Designing a minibinder against a Bradyrhizobium repressor domain

The site posed a problem of covering a broad, largely nonpolar helical surface that also carried charged residues. A binder had to fit the leucines, isoleucines and valines while leaving the aspartates, glutamate and lysine either a polar partner or access to water. The target was a tetracyclin repressor SCO1712-like C-terminal domain-containing protein from Bradyrhizobium.

Target sequence: MVEATQADPIVQKIDEEDVAYLAGLVGDALQRIAPKVPIATLTSFSQLTMVLIAAAVRHAITLPPPEGRRSLALFKQILPRDLSAVEQLAGTRARR

Starting binder, 83 residues in three helices: MVEKFAEAFAKLFFILLGGDDPDEDEVEETVDKIFEDYKEIYKERLLERIEALKKGKGDDEEDEEEVEALEKQAKQLDEIFKD

In silico complex, binder last:
């Protein structure tokens, strides 16, 4: 009787909402691993990282497959460096 | 699906924190997992948007061209994740 179908279209609406949702989940997971890093820092890092992942994939699919695969492979080399920077921030705060 | 994506991120972070010299093969495998999970999430979103356009009953050629472009993107997405 009371319908709940209006919730379904929200999932598809805006790229930015999807990216923000995934970034929130990532930030929560990172907070559990690096609880000494301020939540605002983890949130900003997670949001930026998700924006970059989404952009990298969207860019790669516009290229011929060999070029798209190369572009994606380059970004995959960058991602661990970004995560290591967050760990360094946590270590720096611990010494202070 | 989205929970697995977040767990793969946490695993990568754990690997990077957990040792003096992280195993590069394990790092690469975990990064690949993160992107594979994102690919599946993105592909599901493309399919949902295709469904929404068909359900909205746009009656001009522009809607049909958008569906074709989205289907091409879904196929291209699979192509760039080969290897």
């Amino acid at each position: 009787m009371v319908e709940a179908t209006q919730a379904d279209p929200i999932v598809q609406k805006i790229d930015e909402e999807d990216v923000a949702y995934l970034a929130g989940l990532v930030g929560d997971a990172l907070q559990r691993i690096a609880p000494k890093v301020p939540i605002a820092t983890l949130t900003s890092f997670s949001q930026l990282t998700m924006v970059l992942i989404a952009a990298a994939v969207r860019h790669a699919i516009t290229l011929p497959p060999p070029e798209g695969r190369r572009s994606l492979a380059l970004f995959k080399q960058i991602l661990p460096r970004d995560l290591s920077a967050v760990e360094q921030l946590a270590g720096t705060r611990a010494r202070r | 699906m989205v929970e697995k994506f977040a767990e793969a991120f946490a695993k990568l972070f754990f690997i990077l924190l957990g040792g003096d010299d992280p195993d590069e093969d394990e790092v690469e495998e975990t990064v690949d997992k993160i992107f594979e999970d994102y690919k599946e999430i993105y592909k599901e979103r493309l399919l949902e948007r295709i469904e929404a356009l068909k359900k909205g009953k746009g009656d001009d050629e522009e809607d049909e061209e958008e569906v074709e472009a989205l289907e091409k993107q879904a196929k291209q997405l699979d192509e760039i994740f080969k290897d």

All structures and outcomes here came from computation, and no affinity was measured. Each candidate was made from the running best, initially the starting design, and compared with it. Substitutions always refer to the binder, and target residues are identified as such.

1. Following F9L and E79T, the binder was predicted to bind about as strongly as before. In helix 1, the smaller L9 still met target V26, T49 and I53 but no longer reached target L79 and L83. In helix 3, T79 kept the contact with target P65 and the hydrogen bond to target R69, which used the binder's backbone and so did not require glutamate. The starting design remained the running best.

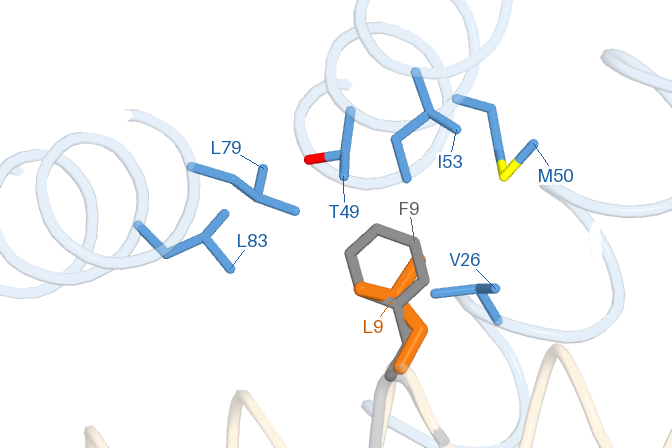
F9L beside target V26, T49, I53, L79 and L83, with the old side chain gray, the new one orange and target residues blue. Each close-up shows one of several predicted models, with close polar atoms joined by dashes; only those that persist from model to model count as bonds in the text.

2. Relative to the running best, F9E, L16H and Y38M made a poorer predicted binder. E9 lost target I53, L79 and L83, and M38 in helix 2 lost target L22 and M50. H16 stayed against target P80 and L83 and added a hydrogen bond to target S84. That bond probably could not repay the thinner packing and a carboxylate in nonpolar surroundings. The candidate was dropped.

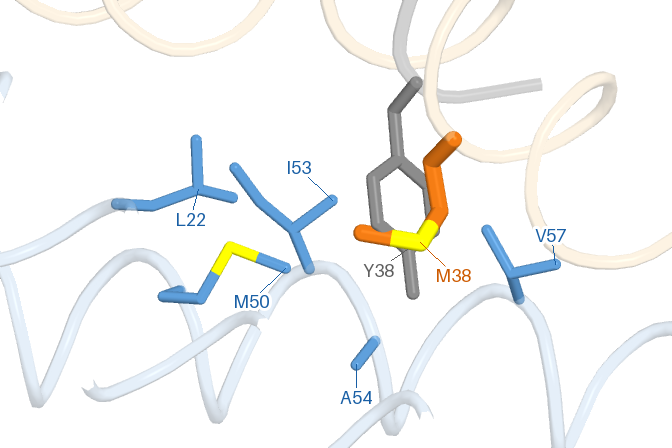
Y38M among target L22, M50, I53, A54 and V57.

3. The predicted affinity conferred by L17G, Q76L and E79L roughly equalled that of the running best. Glycine at 17 all but gave up target E87. L76 still lay against target I61 but had no amide to hydrogen-bond to the backbone of target L63, while position 79 kept its contacts. Neither lost interaction seemed essential, and the running best stood.

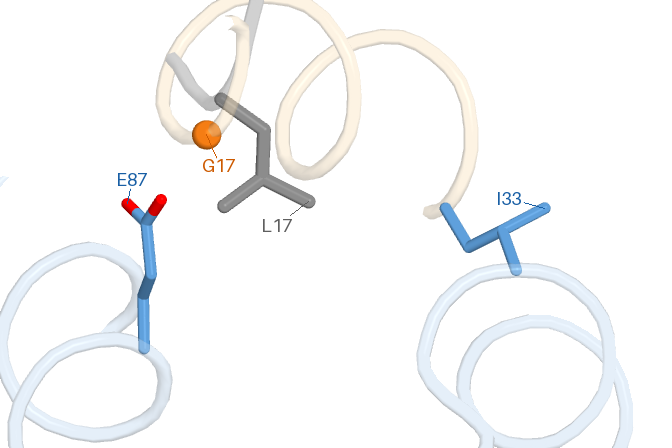
L17G near target I33 and E87.

4. Following F9P and L17Y, the binder was predicted to bind more strongly. L17 had touched only target E87, whereas Y17 also met target F45 and S84 and hydrogen-bonded to the backbone of target L83. P9 retained only target V26, but neighbouring F13 gained target L42 and F45. Tyrosine offers both a ring and a hydroxyl, and proline, which can bend a helix, may have reseated helix 1. Their contributions could not be separated, and both entered the new running best.

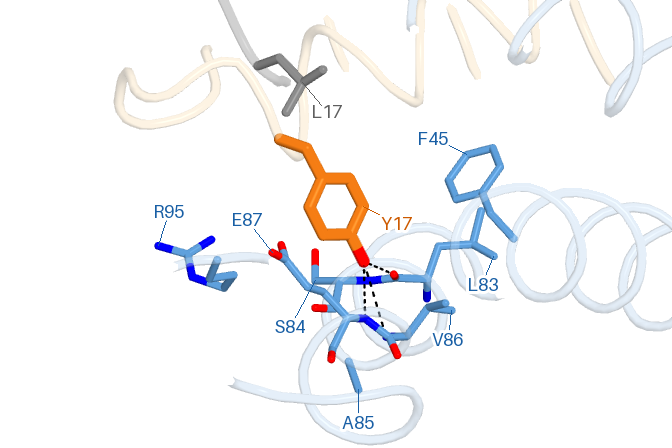
L17Y beside target F45, L83, S84 and E87.

5. Relative to the running best, P9F, A69G and I80V weakened predicted binding. The restored F9 added target T49, M50 and I53, yet Y17 lost its hydrogen bond to target L83. V80 lost target A60. Position 69 had no steady target contact, although glycine there could have destabilized helix 3. Wider contact at one position did not ensure a better interface, and nothing was carried forward.

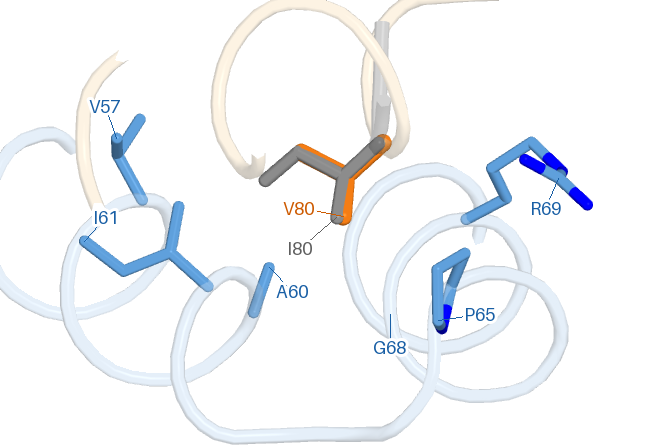
I80V near target A60, I61 and G68.

6. The predicted affinity conferred by V31W, Y38L and E66N trailed far behind that of the running best. Previously, V31 had rested on target K76 and P80, and E66 had lain near the like charge of target D8. Y38 had hydrogen-bonded to target D15 while nestling among target L22, M50, I53, A54 and V57. The candidate could not be placed reliably on the target, so crowding by tryptophan and a gap left by leucine remained conjectures. It was discarded.

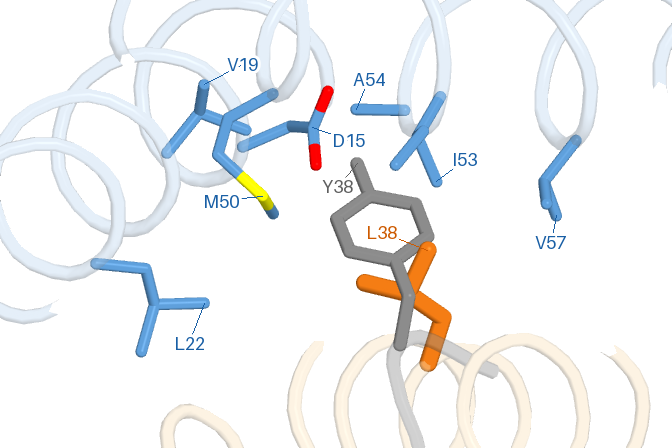
Y38L with target D15, L22, M50, I53, A54 and V57.

7. Following E66L and F81Y, the binder was expected to bind more weakly. L66 still touched target D8, now without charge repulsion. F81 had met target V57 and L72, but Y81 kept only the latter. The added hydroxyl may have suited this nonpolar patch poorly, though a cost from L66 could not be excluded. Neither substitution was kept.

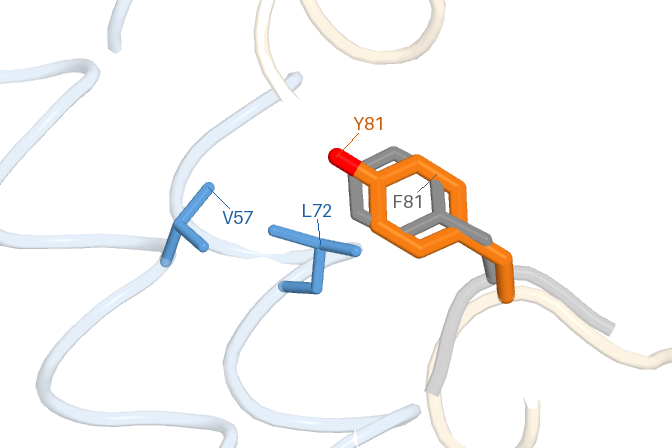
F81Y beside target V57 and L72.

8. Relative to the running best, V2Y and I80V made an approximately equivalent binder in the prediction. The larger Y2 added target L22 to its contact with target Y21. V80 kept target A60 and G68 and exchanged target I61 for L72, one nonpolar neighbour for another. The running best was unchanged.

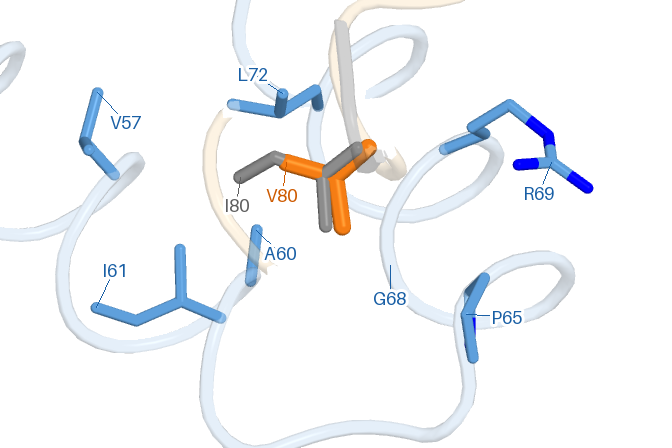
I80V among target A60, I61, G68 and L72.

9. The computed affinity conferred by F14A, I34T and E79A about matched that of the running best. A14 scarcely reached target I33, where the ring had rested, while F13 gained target A34. T34 still met target I53, and A79 preserved the contacts with target P65 and R69. The original side chains appeared dispensable, but the candidate was not adopted.

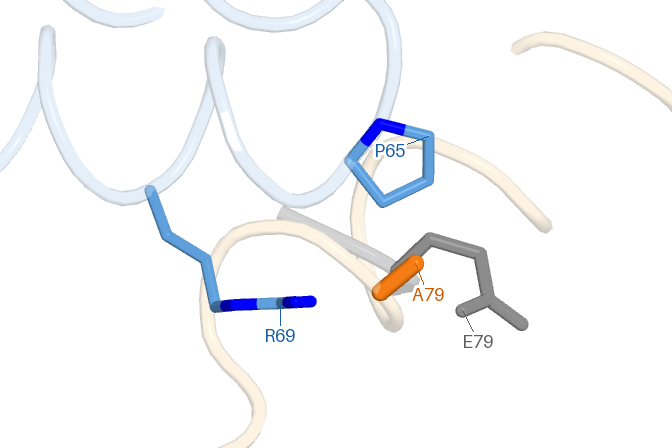
E79A beside target P65 and R69.

10. Following F14S and Q73K, predicted binding was about as strong as before. S14 largely withdrew from target I33, again suggesting that a ring there mattered little. K73 touched target I61 as glutamine had, plausibly through the methylene groups that both possess. Y38 lost its hydrogen bond to target D15 without an evident net cost. The running best stood.

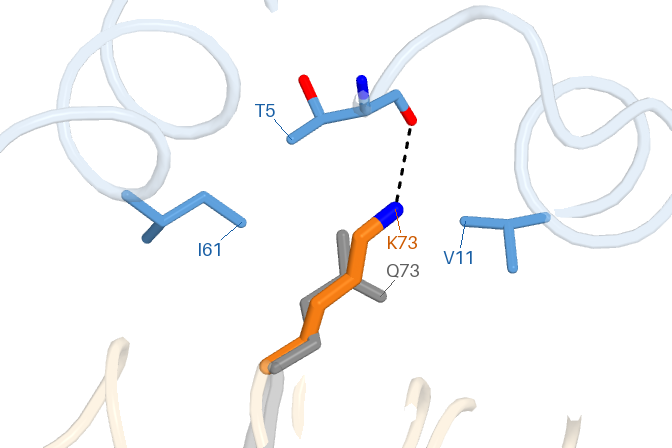
Q73K with target T5, V11 and I61.

11. Relative to the running best, R49K and L70Y gave a comparable predicted binder. In helix 2, R49 had formed a salt bridge with target D8 and touched target I10 and V11, whereas K49 met target I14 instead. Y70 kept leucine's contact with target V11. The salt bridge seemed to be worth little, as is common for ion pairs open to water. Neither substitution was retained.

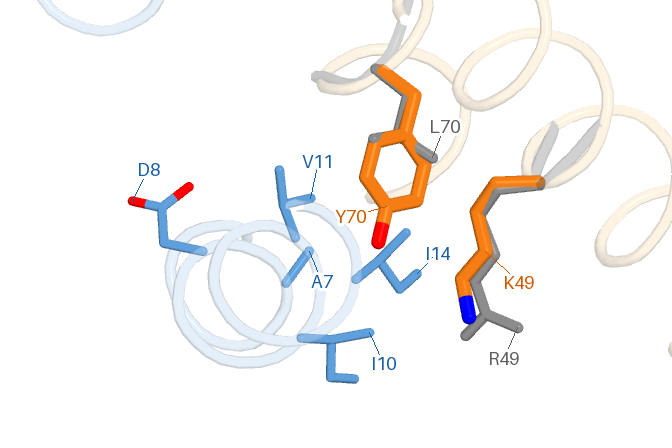
R49K and L70Y near target D8, I10, V11 and I14.

12. The modelled affinity conferred by P9L, Y38W and R49Y trailed that of the running best. L9 added target T49, but W38 lost target M50 and the hydrogen bond to target D15, and Y49 lost the salt bridge to target D8. Both polar links had been lost before without a net penalty, so the fit of the bulky indole or the removal of proline seemed likelier causes. The candidate was set aside.

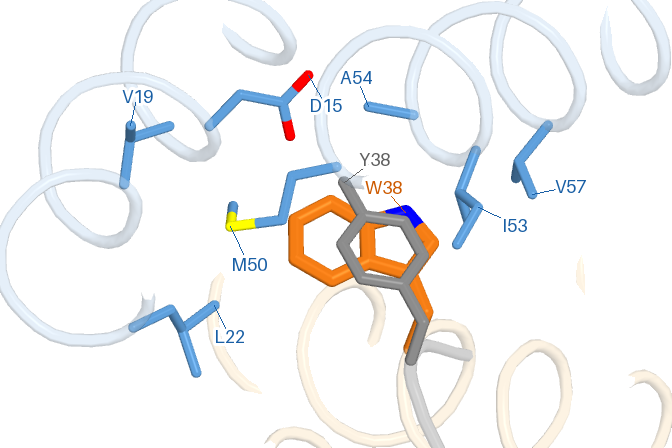
Y38W among target D15, L22, M50, I53, A54 and V57.

13. Following F14S, Y42K and I80V, the binder was predicted to bind more strongly. Y42 in helix 2 had simply leaned on target D15, whereas K42 formed a salt bridge with it and also met target V57. Lysine suits such a boundary because its charge sits at the end of a nonpolar chain. S14 nearly left target I33, and V80 traded target I61 for L72. Since F14S and I80V had each appeared in neutral candidates, K42 was a plausible source of the gain, although it was never tested alone. All three entered the new running best.

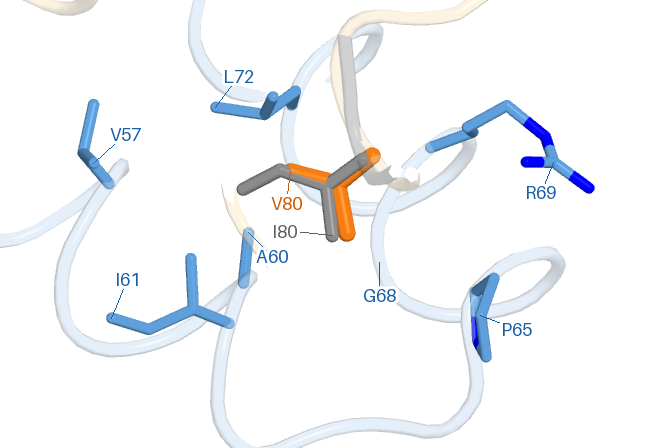
I80V with target V57, A60, I61, G68 and L72.

14. Relative to the running best, P9R, D32N and I41T made a much poorer predicted binder. R9 brought a charge beside target V26 and T49, N32 reduced the salt bridge with target K76 to a hydrogen bond, and T41 lost target L22. Y17 also lost target F45 and its bond to the backbone of target L83. Any of these changes could have contributed, and none was kept.

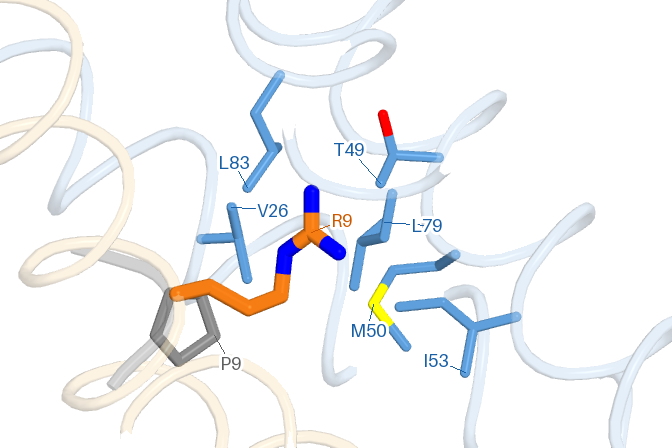
P9R among target V26, T49, M50 and I53.

15. The predicted affinity conferred by A10W, E66F and F81V fell below that of the running best. W10 settled against target A29, L30 and I33, which alanine had only grazed, but Y17 again lost target F45 and the bond to target L83. F66 found no steady partner, and the shorter V81 lost target V57. The tryptophan's new packing apparently did not offset the losses, and the candidate was dropped.

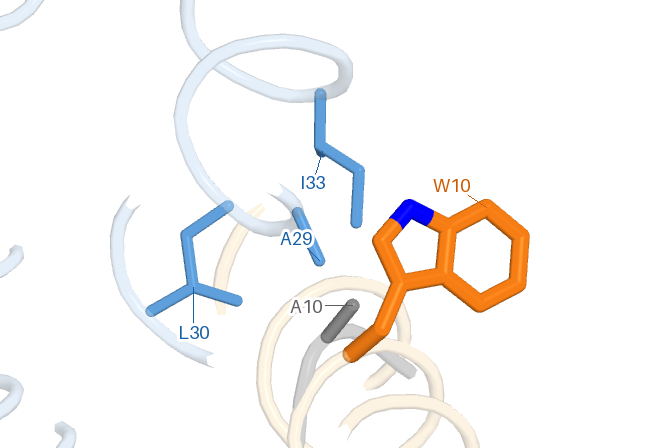
A10W beside target A29, L30 and I33.

16. Following P9F and E79A, the binder was predicted to bind far more weakly. F9 reached beyond target V26 to T49, I53 and L83, while Y17 lost target F45 and V80 lost target A60. A79 kept its contacts and had been tolerated in candidate 9, which cast suspicion on P9F. Once Y17 was present, proline may have allowed a seating of helix 1 that larger residues hindered. The running best was retained.

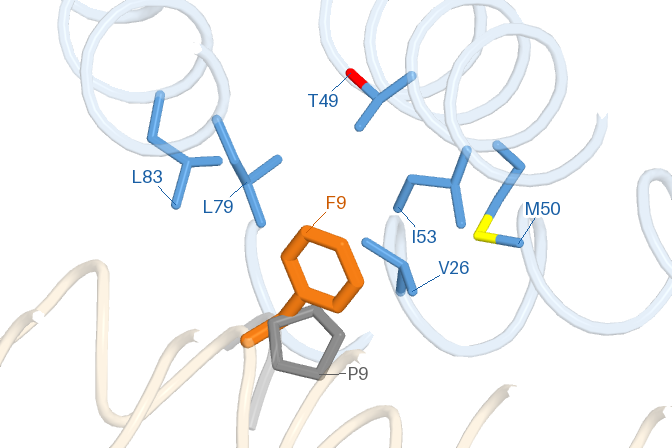
P9F among target V26, T49, I53 and L83.

17. Relative to the running best, E28Q, F35M and D63N left predicted binding about the same. Q28 gained a hydrogen bond to the backbone of target K76, and position 63 remained without a steady contact. M35 kept target I53 and K76 and gained target F75, but lost target A56, V57 and L72. Flexible, nonpolar methionine may have been an adequate replacement, or the new contacts may have compensated. The substitutions were not carried forward.

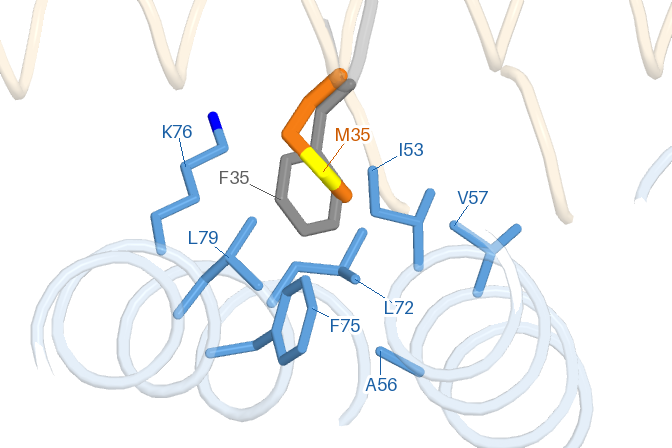
F35M among target I53, A56, V57, L72, F75 and K76.

18. The computed affinity conferred by F5V, A10Y and Y17V lay far below that of the running best. V5 touched target L25 in place of target L22, V26 and M50. V17 still met target E87 but lost target F45 and the hydrogen bonds to the backbone of target L83, S84 and E87. Y10 engaged target L30 and I33, apparently too little to make up for shortening two aromatic residues. The candidate was discarded.

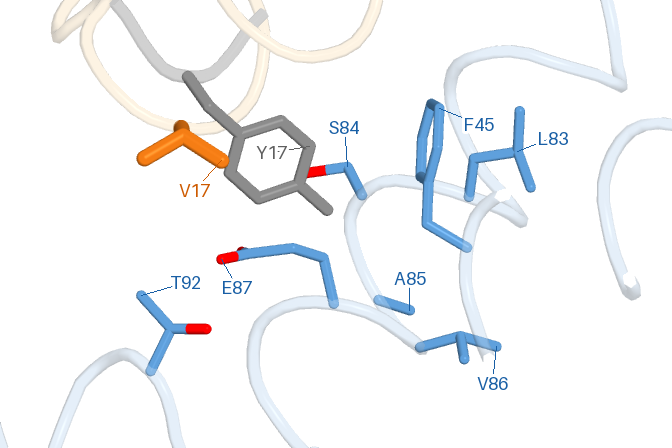
Y17V beside target F45, L83, S84 and E87.

19. Following F13Q, R45E and E66D, the binder was expected to bind much more weakly. F13 had sat among target L30, A34, L42 and F45, whereas polar Q13 made no steady contact, and neither did D66. E45 replaced a salt bridge to target D18 with a like charge. The binder shifted, and F5 lost target V26 and M50. Lost burial and new repulsion were both plausible causes, and the running best stood.

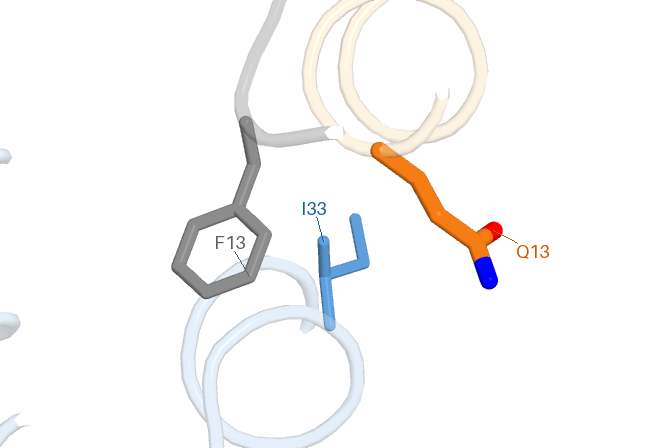
F13Q near target I33, with the old binder laid onto the new pose.

The best design overall was candidate 13, which carried F9P, F14S, L17Y, Y42K and I80V. Its predicted binding was far better than that of the start, and its interface was modelled with confidence.

Final sequence: MVEKFAEAPAKLFSILYGGDDPDEDEVEETVDKIFEDYKEIKKERLLERIEALKKGKGDDEEDEEEVEALEKQAKQLDEVFKD

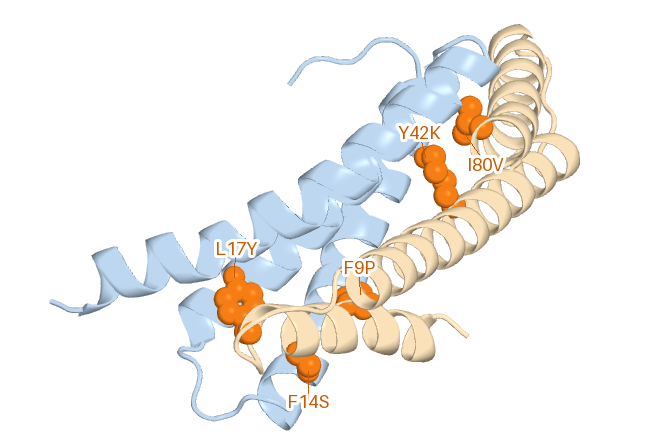
The whole final complex, with the target pale blue, the binder pale orange and side chains that differ from the start as orange spheres.

In helix 1, the predictions favored aromatic residues: F5 against target L22, V26 and M50, F13 against target L30, L42 and F45, and Y17 against target F45 with hydrogen bonds to the target backbone around L83. Alongside Y17, they favored proline at 9, despite its sparse contact. In helix 2, they favored Y38 and a sizeable nonpolar residue at 35 over the surface around target I53. Complementary charges flanked that core, with D32 facing target K76, K42 facing target D15 and R45 facing target D18. In helix 3, they favored F81 against target V57 and L72, with valine or isoleucine at 80. Positions 14 and 79 tolerated varied side chains.

Because substitutions always came in groups, these preferences remained inferences. The predictions argued against charge at position 9, bulk at 9 or 10 alongside Y17, replacement of the aromatic residues at 5, 13, 17, 38 and 81, and an acid facing target D18.